# Mutating a minibinder against ribonuclease VapC

The target is ribonuclease VapC from unclassified Anaerolineae.

Target sequence: MIEQFVLDAWALLALLQAEEPAASRVRELLLEGERDQVKLLLSIINLGEVYYRVGKRSDRADATDALEKIRHLKLTIVPASDEMVMAAADLKLEYAISYADAFAVALADRTGAILVSGDPELGQLHGRIEIERLRRDE

Starting binder: QDARELIEEGFILFLQYFPPGGSPSDEKVKEMEEIIREMEEEAEKTDDEEIKRKLQRMIEILKYFLRKR

The two are predicted to dock like this:
Amino acid sequence: MIEQFVLDAWALLALLQAEEPAASRVRELLLEGERDQVKLLLSIINLGEVYYRVGKRSDRADATDALEKIRHLKLTIVPASDEMVMAAADLKLEYAISYADAFAVALADRTGAILVSGDPELGQLHGRIEIERLRRDE
Amino acid sequence: QDARELIEEGFILFLQYFPPGGSPSDEKVKEMEEIIREMEEEAEKTDDEEIKRKLQRMIEILKYFLRKR
């Protein structure tokens, strides 16, 4: 049985910005995915979040470049089906998390995957899903 | 060198180029060009369709990002 991980925007931004030690851990997971040792998942909502956060921090050209690089990673990008939208909305009723985070949590919940993130808000979800917490040095 | 090791080396080089706004050094470009050449040779020799497809994918990734800068 192949272990599954959900990456969120926090994880991908750490990779893109080379923020350690998080970036090294994300690279390890991506390499394991290339070796077919793990399966990596990403909600389309969190991909869109990467786009606009890079765009607002820098510009649209850098945001487009980030998407192009992410498209070359071995990730299963999961669409925002009606079912996923309602699952994320239901999580918003229980937890004080962003809607984008709710999609990452819903994806991990439905697949049994480990959510990989450094977002401190996700601490609320301890016990609901399995989370691998990423860190960065300041 | 094992075809799977070449694919892994290519992917590591790609991930080192990953931060946006950066250009690889001339040494890194030469490293990428050499691994591309090695992967092209291995792709011509291999009878394994899955290995061939993985090699070709990594060659295309590295060439795309070398040309884009």
């Amino acid at each position: 049985m192949i272990e599954q991980f959900v990456l969120d925007a926090w994880a991908l931004l750490a990779l893109l910005q080379a923020e350690e030690p998080a970036a090294s851990r994300v690279r390890e997971l991506l390499l394991e995915g290339e070796r077919d040792q793990v399966k990596l998942l990403l909600s389309i909502i969190n991909l869109g979040e990467v786009y606009y956060r890079v765009g607002k921090r820098s510009d649209r050209a850098d945001a487009t470049d980030a998407l192009e690089k992410i498209r070359h990673l071995k990730l299963t990008i999961v669409p925002a089906s009606d079912e996923m939208v309602m699952a994320a909305a239901d999580l918003k009723l229980e937890y004080a998390i962003s809607y984008a985070d709710a999609f990452a949590v819903a994806l991990a919940d439905r697949t049994g995957a480990i959510l990989v993130s450094g977002d401190p808000e996700l601490g609320q979800l301890h016990g609901r899903i399995e989370i691998e917490r990423l860190r960065r040095d300041e | 060198q094992d075809a799977r090791e070449l694919i892994e080396e290519g992917f590591i080089l790609f991930l080192q180029y990953f931060p946006p706004g950066g250009s690889p050094s001339d040494e890194k470009v030469k490293e990428m060009e050499e691994i591309i050449r090695e992967m092209e040779e291995e792709a011509e020799k291999t009878d394994d369709e899955e290995i061939k497809r993985k090699l070709q994918r990594m060659i295309e990734i590295l060439k795309y990002f070398l040309r884009k800068r």

Every structure and outcome here is a computer prediction, and none is a laboratory measurement.

## 1. Positions 11 and 65

The binder's Phe11 rests against target Leu30, Leu31, Glu34 and Leu73, and its Phe65 against target Glu68, Lys69 and His72. True or false: mutating phenylalanine 11 to asparagine and phenylalanine 65 to histidine boosts predicted affinity?

False; predicted affinity goes down, and the starting design remains the parent. The candidate cannot be placed reliably on the target. Polar replacements probably sacrifice nonpolar packing, though either mutation could be responsible.

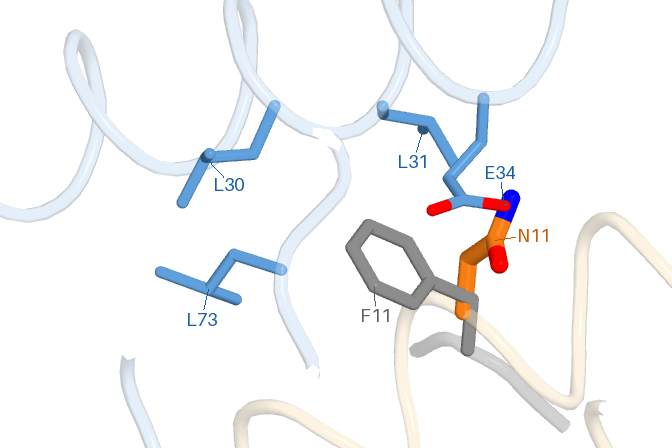
Phenylalanine 11 to asparagine, overlaid on the parent's pose, with the old side chain gray, the new one orange, and target Leu30, Leu31, Glu34 and Leu73 blue. Only one of the repeated predictions is pictured each time, with dashes for its possible hydrogen bonds; the text counts only contacts that most of the models share.

## 2. Positions 11 and 15

One helical turn from Phe11, the binder's Leu15 touches target Arg27 and Leu30. Do phenylalanine 11 to lysine and leucine 15 to alanine make a poorer binder than the parent?

Yes, a far poorer one is predicted, with no dependable binding arrangement. A charge among the target's leucines and a shortened neighbor plausibly dismantle a hydrophobic patch.

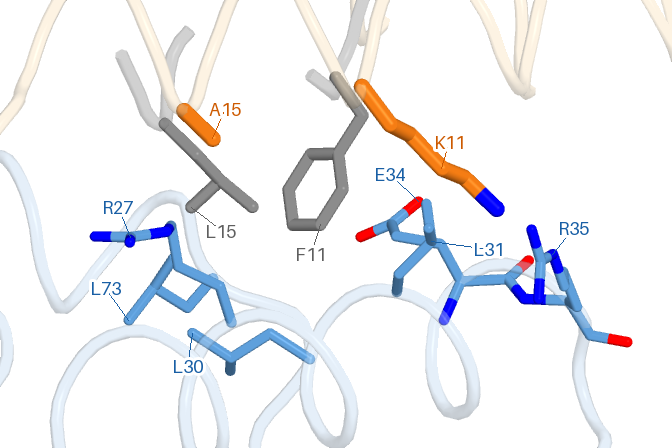
Phenylalanine 11 to lysine and leucine 15 to alanine, overlaid on the parent's pose near target Arg27, Leu30, Leu31 and Leu73.

## 3. Positions 18, 52 and 61

Binder Phe18 contacts target Leu15, Leu16, Lys69, Ile70 and Leu73. Binder Ile61 meets target His72, while Lys52 has no lasting partner. Do phenylalanine 18 to methionine, lysine 52 to arginine and isoleucine 61 to threonine leave binding unchanged?

No, predicted binding goes up, and all three carry forward. Met18 keeps target Leu15, Lys69 and Leu73, Thr61 keeps target His72, and Arg52 stays off the interface. Flexible methionine may fit more comfortably than a rigid ring, but its contribution is not isolated.

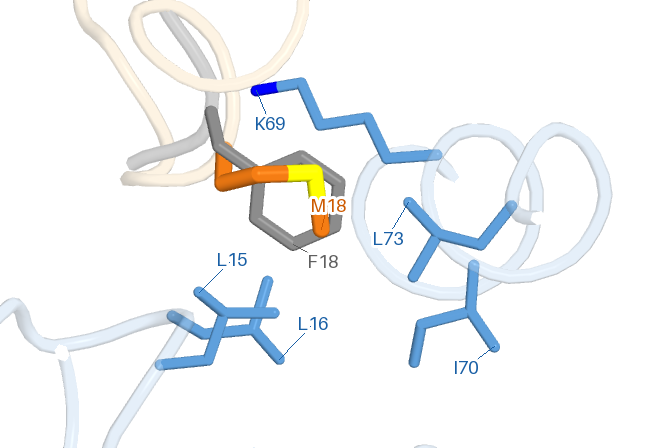
Phenylalanine 18 to methionine beside target Leu15, Leu16, Lys69, Ile70 and Leu73.

## 4. Positions 18 and 65

The binder's Met18 and Phe65 both lean on target Lys69. With methionine 18 to phenylalanine and phenylalanine 65 to tyrosine, how would the candidate fare?

Likely worse than the parent, which stays. Its placement is uncertain. The result fits a preference for methionine at 18, although tyrosine's added hydroxyl could also be costly to bury.

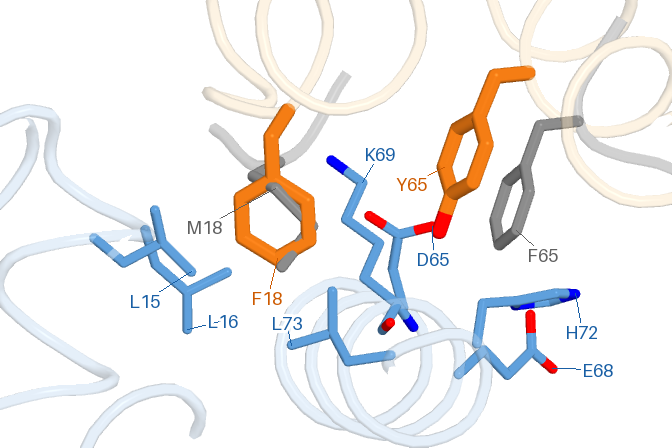
Methionine 18 to phenylalanine and phenylalanine 65 to tyrosine near target Leu15, Glu68, Lys69 and His72.

## 5. Positions 11 and 18

Binder Phe11 and Met18 share a partner in target Leu73. Are phenylalanine 11 to isoleucine and methionine 18 to tryptophan likely to harm binding?

Yes, harm is predicted, and no trustworthy complex emerges. Both replacements are hydrophobic, so shape probably matters too: isoleucine lacks a flat ring, and tryptophan is much bulkier than methionine.

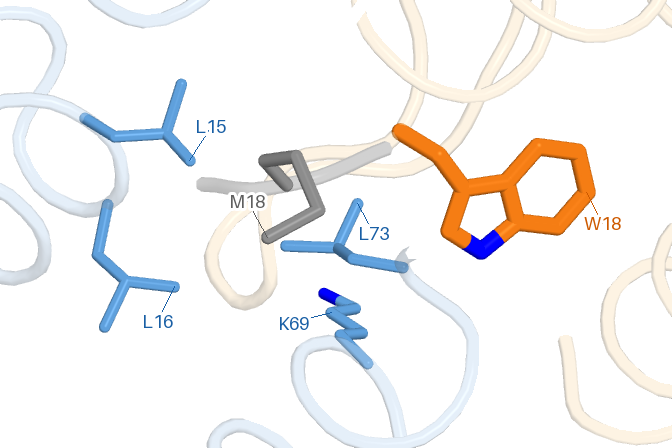
Methionine 18 to tryptophan, overlaid on the parent's pose beside target Leu15, Leu16, Lys69 and Leu73.

## 6. Positions 18 and 58

Binder Met18 lies against target leucines, whereas Met58, on the third helix, only grazes target Glu34. Are methionine 18 to glutamate and methionine 58 to asparagine tolerated without loss of affinity?

No, predicted affinity falls sharply, and the binding geometry is unresolved. Burying glutamate beside leucines is probably expensive, and Asn58 might weaken the binder's own packing.

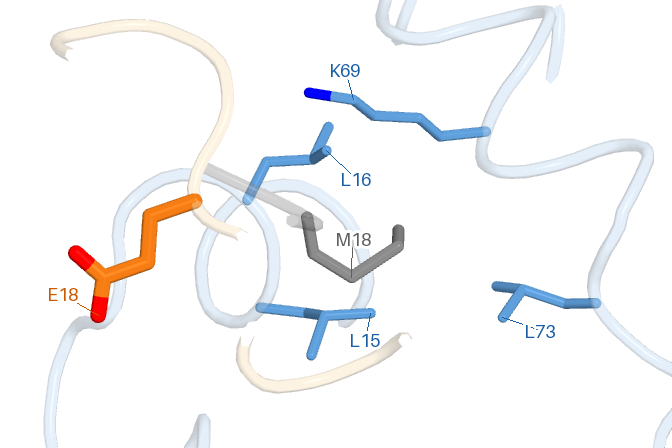
Methionine 18 to glutamate, overlaid on the parent's pose beside target Leu15, Leu16, Lys69 and Leu73.

## 7. Positions 7 and 20

Binder Ile7 brushes target Glu34, and Pro20, in the loop after the first helix, touches target Asp62. True or false: isoleucine 7 to histidine with proline 20 to valine boosts affinity?

True, predicted affinity rises, and this becomes the parent. His7 settles against target Glu34. Val20 contacts target Leu16, Asp62 and Ala66, and forms a backbone-to-backbone hydrogen bond with that leucine. Unlike proline, valine has a backbone NH to donate, which may explain part of the gain.

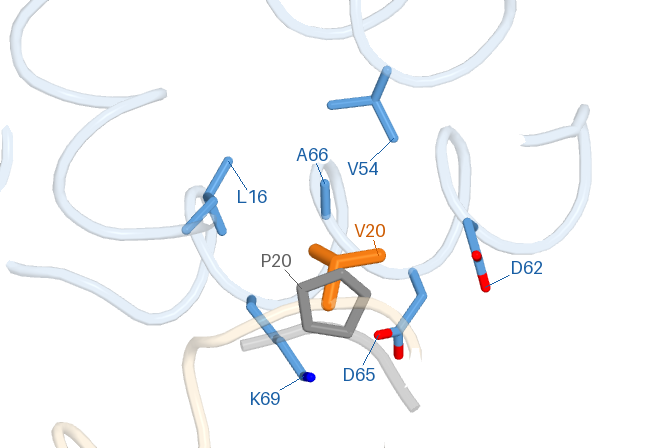
Proline 20 to valine near target Leu16, Asp62 and Ala66.

## 8. Positions 11 and 58

Binder Phe11 covers the target's leucine patch, while Met58 now makes no consistent contact. Do phenylalanine 11 to leucine and methionine 58 to histidine give a poorer binder?

Yes, a much poorer one in the prediction, with no reliable placement. Leucine may cover the patch less well than a ring, or His58 may disturb the fold.

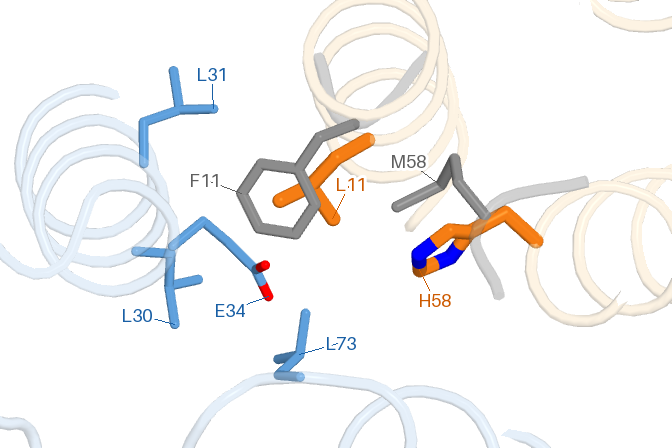
Phenylalanine 11 to leucine and methionine 58 to histidine with target Leu30, Leu31, Glu34 and Leu73.

## 9. Positions 4, 30 and 50

Binder Arg4 and Lys30 lack steady partners, and Glu50 sits near the similarly charged target Asp36. Do arginine 4 to glutamine, lysine 30 to arginine and glutamate 50 to asparagine leave binding unchanged?

Yes, predicted binding is about the same, so the parent is kept. Gln4 skims target Glu34, Arg30 and Asn50 stay clear, and binder Glu8 picks up target Leu31. The like-charge pairing disappears, but it probably costs little in the parent.

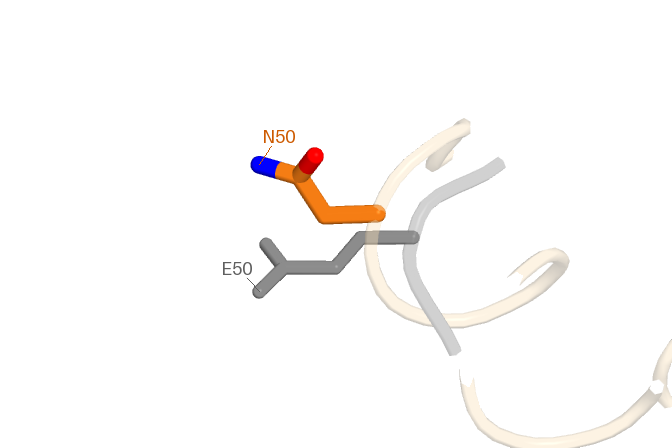
Glutamate 50 to asparagine, with no target residue near enough to show.

## 10. Positions 8 and 54

Binder Glu8 and Lys54 form salt bridges with target Arg35 and Asp36, respectively. How would a candidate carrying glutamate 8 to arginine and lysine 54 to serine fare?

Likely far worse than the parent. Both bridges vanish, Arg8 faces the positive target Arg35, and binder Val20 loses target Ala66. Lost charge complementarity is the probable cause.

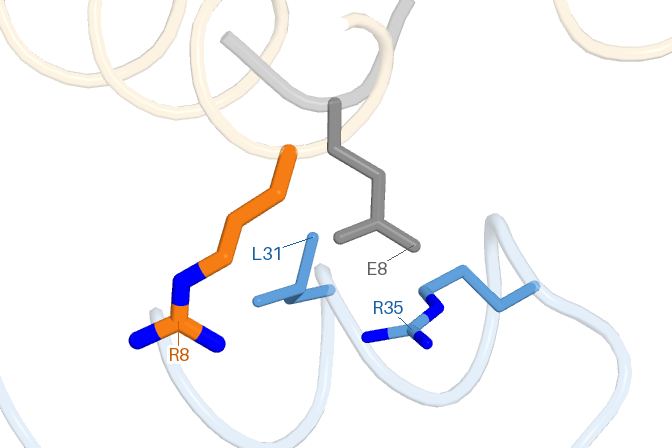
Glutamate 8 to arginine beside target Leu31 and Arg35.

## 11. Positions 47 and 64

Binder Asp47 occupies a loop off the interface, while Tyr64 touches and hydrogen-bonds to target Glu68. Are aspartate 47 to lysine and tyrosine 64 to histidine likely to harm binding?

No, they are predicted to be neutral, and neither is adopted here. Lys47 finds no partner, and His64 preserves both interactions, suggesting that either polar ring can serve.

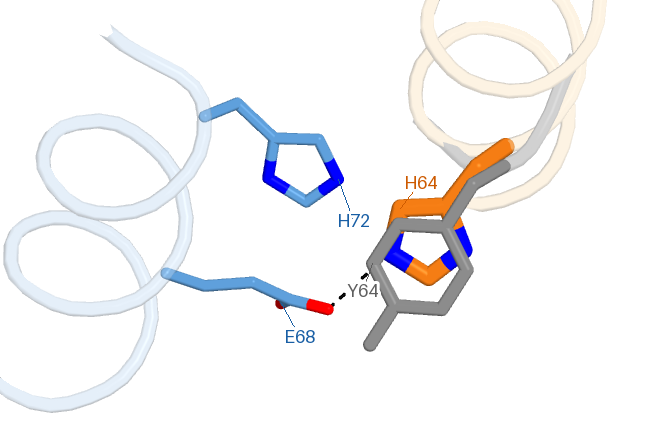
Tyrosine 64 to histidine beside target Glu68 and His72.

## 12. Positions 35 and 64

Binder Ile35, on the second helix, has no regular target contact, and Tyr64 still holds target Glu68. Are isoleucine 35 to serine and tyrosine 64 to histidine tolerated without loss of affinity?

Yes, and predicted affinity even improves, so both enter the parent. Ser35 stays off the interface, His64 only grazes target Glu68 and His72, and binder Glu50 no longer sits close to target Asp36. The previous candidate points toward Ser35 as the difference, but the contacts offer no clear explanation.

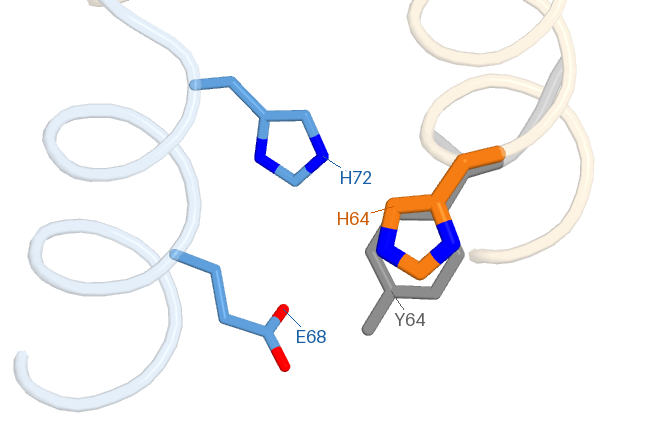
Tyrosine 64 to histidine with target Glu68 and His72.

## 13. Positions 15 and 21

Binder Leu15 lies against target Arg27 and Leu30, and Gly21 just reaches target Asp62. True or false: leucine 15 to arginine with glycine 21 to tyrosine boosts affinity?

False; predicted affinity drops steeply, leaving no credible arrangement. Arg15 may be repelled by target Arg27, and the binder's loop may need glycine's flexibility.

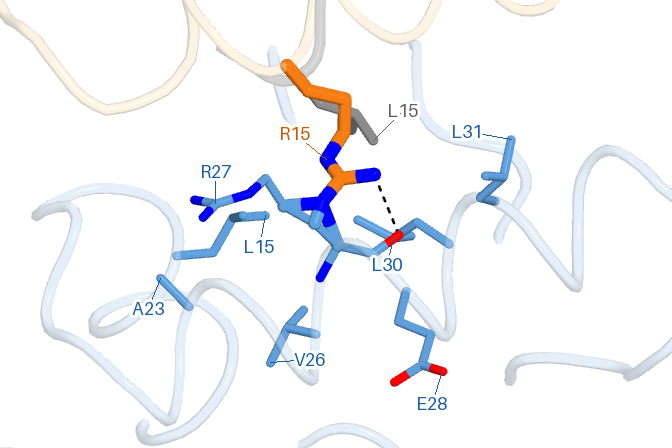
Leucine 15 to arginine near target Arg27, Leu30 and Leu31.

## 14. Positions 19 and 21

Binder Pro19 touches target Ala18 and hydrogen-bonds through its backbone to target Lys69, while Gly21 skims target Asp62. Do proline 19 to isoleucine and glycine 21 to tyrosine make a poorer binder?

Yes, the candidate is predicted to be far poorer. Ile19 contacts target Leu16 and Lys69, but Tyr21 finds no partner. Backbone hydrogen bonds from binder positions 17 and 19 to target Lys69 disappear, as does Val20's to target Leu16. The loop has probably lost a useful shape.

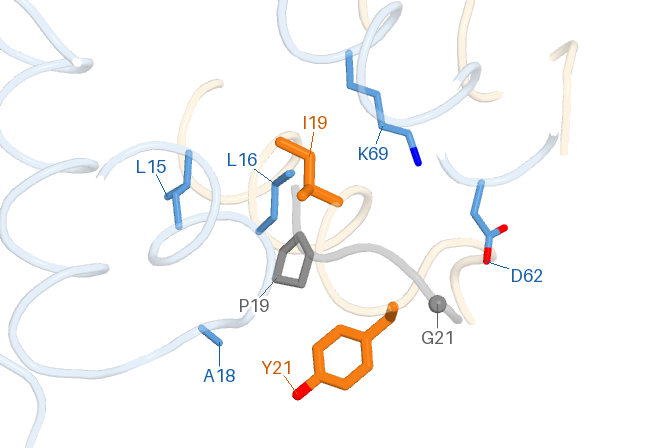
Proline 19 to isoleucine and glycine 21 to tyrosine near target Leu16, Ala18, Asp62 and Lys69.

## 15. Positions 28 and 50

Neither Lys28 nor Glu50 of the binder now contacts the target consistently. Do lysine 28 to leucine and glutamate 50 to asparagine leave binding unchanged?

No, predicted binding goes up, and both carry forward. Neither new residue engages the target, although binder Val20 gains target Asp65. The effect is presumably indirect, and the contacts do not reveal its cause.

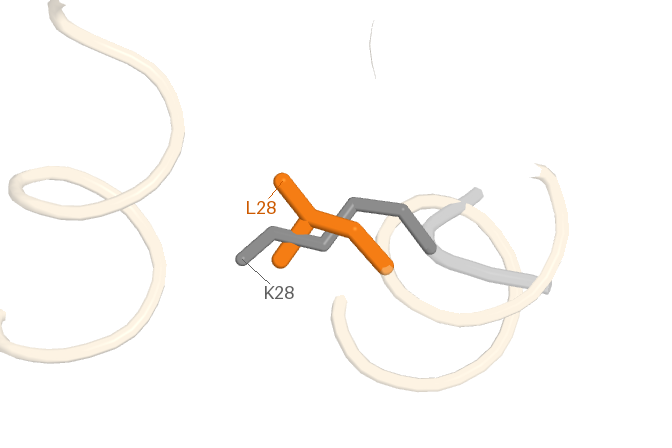
Lysine 28 to leucine, with no target residue near enough to show.

## 16. Positions 14 and 18

Binder Phe14 touches target Lys69, His72 and Leu73, and binder Met18 touches target Leu15, Lys69 and Leu73. Are phenylalanine 14 to tyrosine and methionine 18 to tryptophan tolerated without loss of affinity?

No, much predicted affinity is lost, and the parent stays. Tyr14 hydrogen-bonds to the backbone of target Lys69 but leaves target His72. Trp18 adds target Leu16 and Ile70, while binder Tyr17 loses its backbone bond to target Lys69. Despite the new contacts, the extra bulk may distort the fit.

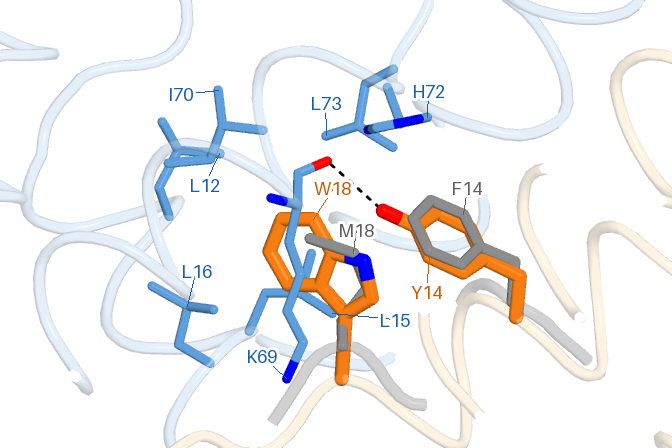
Phenylalanine 14 to tyrosine and methionine 18 to tryptophan among target Leu16, Lys69, Ile70, His72 and Leu73.

## What this target wants

The best design is candidate 15, predicted to bind far better than the start, with a confidently modelled interface.

Final binder: QDARELHEEGFILFLQYMPVGGSPSDELVKEMEESIREMEEEAEKTDDENIRRKLQRMIETLKHFLRKR

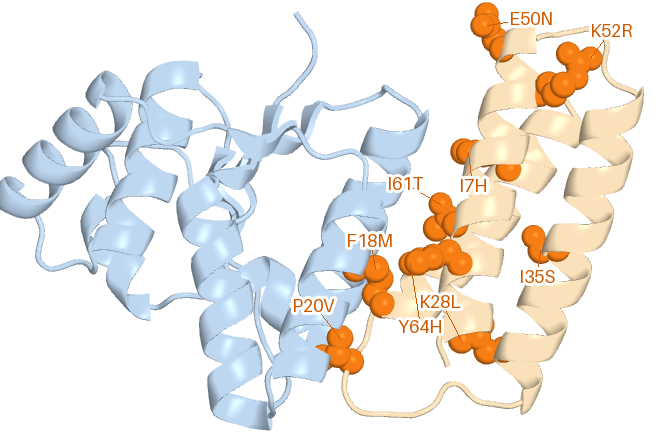
The final complex, with the target pale blue, the binder pale orange, and side chains that differ from the start as orange spheres.

The predictions favor a hydrophobic face on the binder's first helix: phenylalanines at 11 and 14, aliphatic side chains at 12 and 15, and flexible methionine at 18. Together these cover target Leu15, Leu30, Leu31 and Leu73. In the following loop they favor Pro19, Val20 and Gly21, with backbone hydrogen bonds to target Lys69 and Leu16.

Around this core, binder Glu8 pairs with target Arg35, and binder His7 and His64 hydrogen-bond to target Glu34 and Glu68, respectively. Binder Thr61 and Phe65 rest on target His72, and binder Lys68 forms a salt bridge with target Glu68.

The predictions disfavor charges on the hydrophobic face, replacing the ring at 11, tryptophan at 18, bulky substitutions at 19 and 21, and a positive charge facing target Arg35. Because every candidate combines mutations, each of these single-position preferences remains an inference.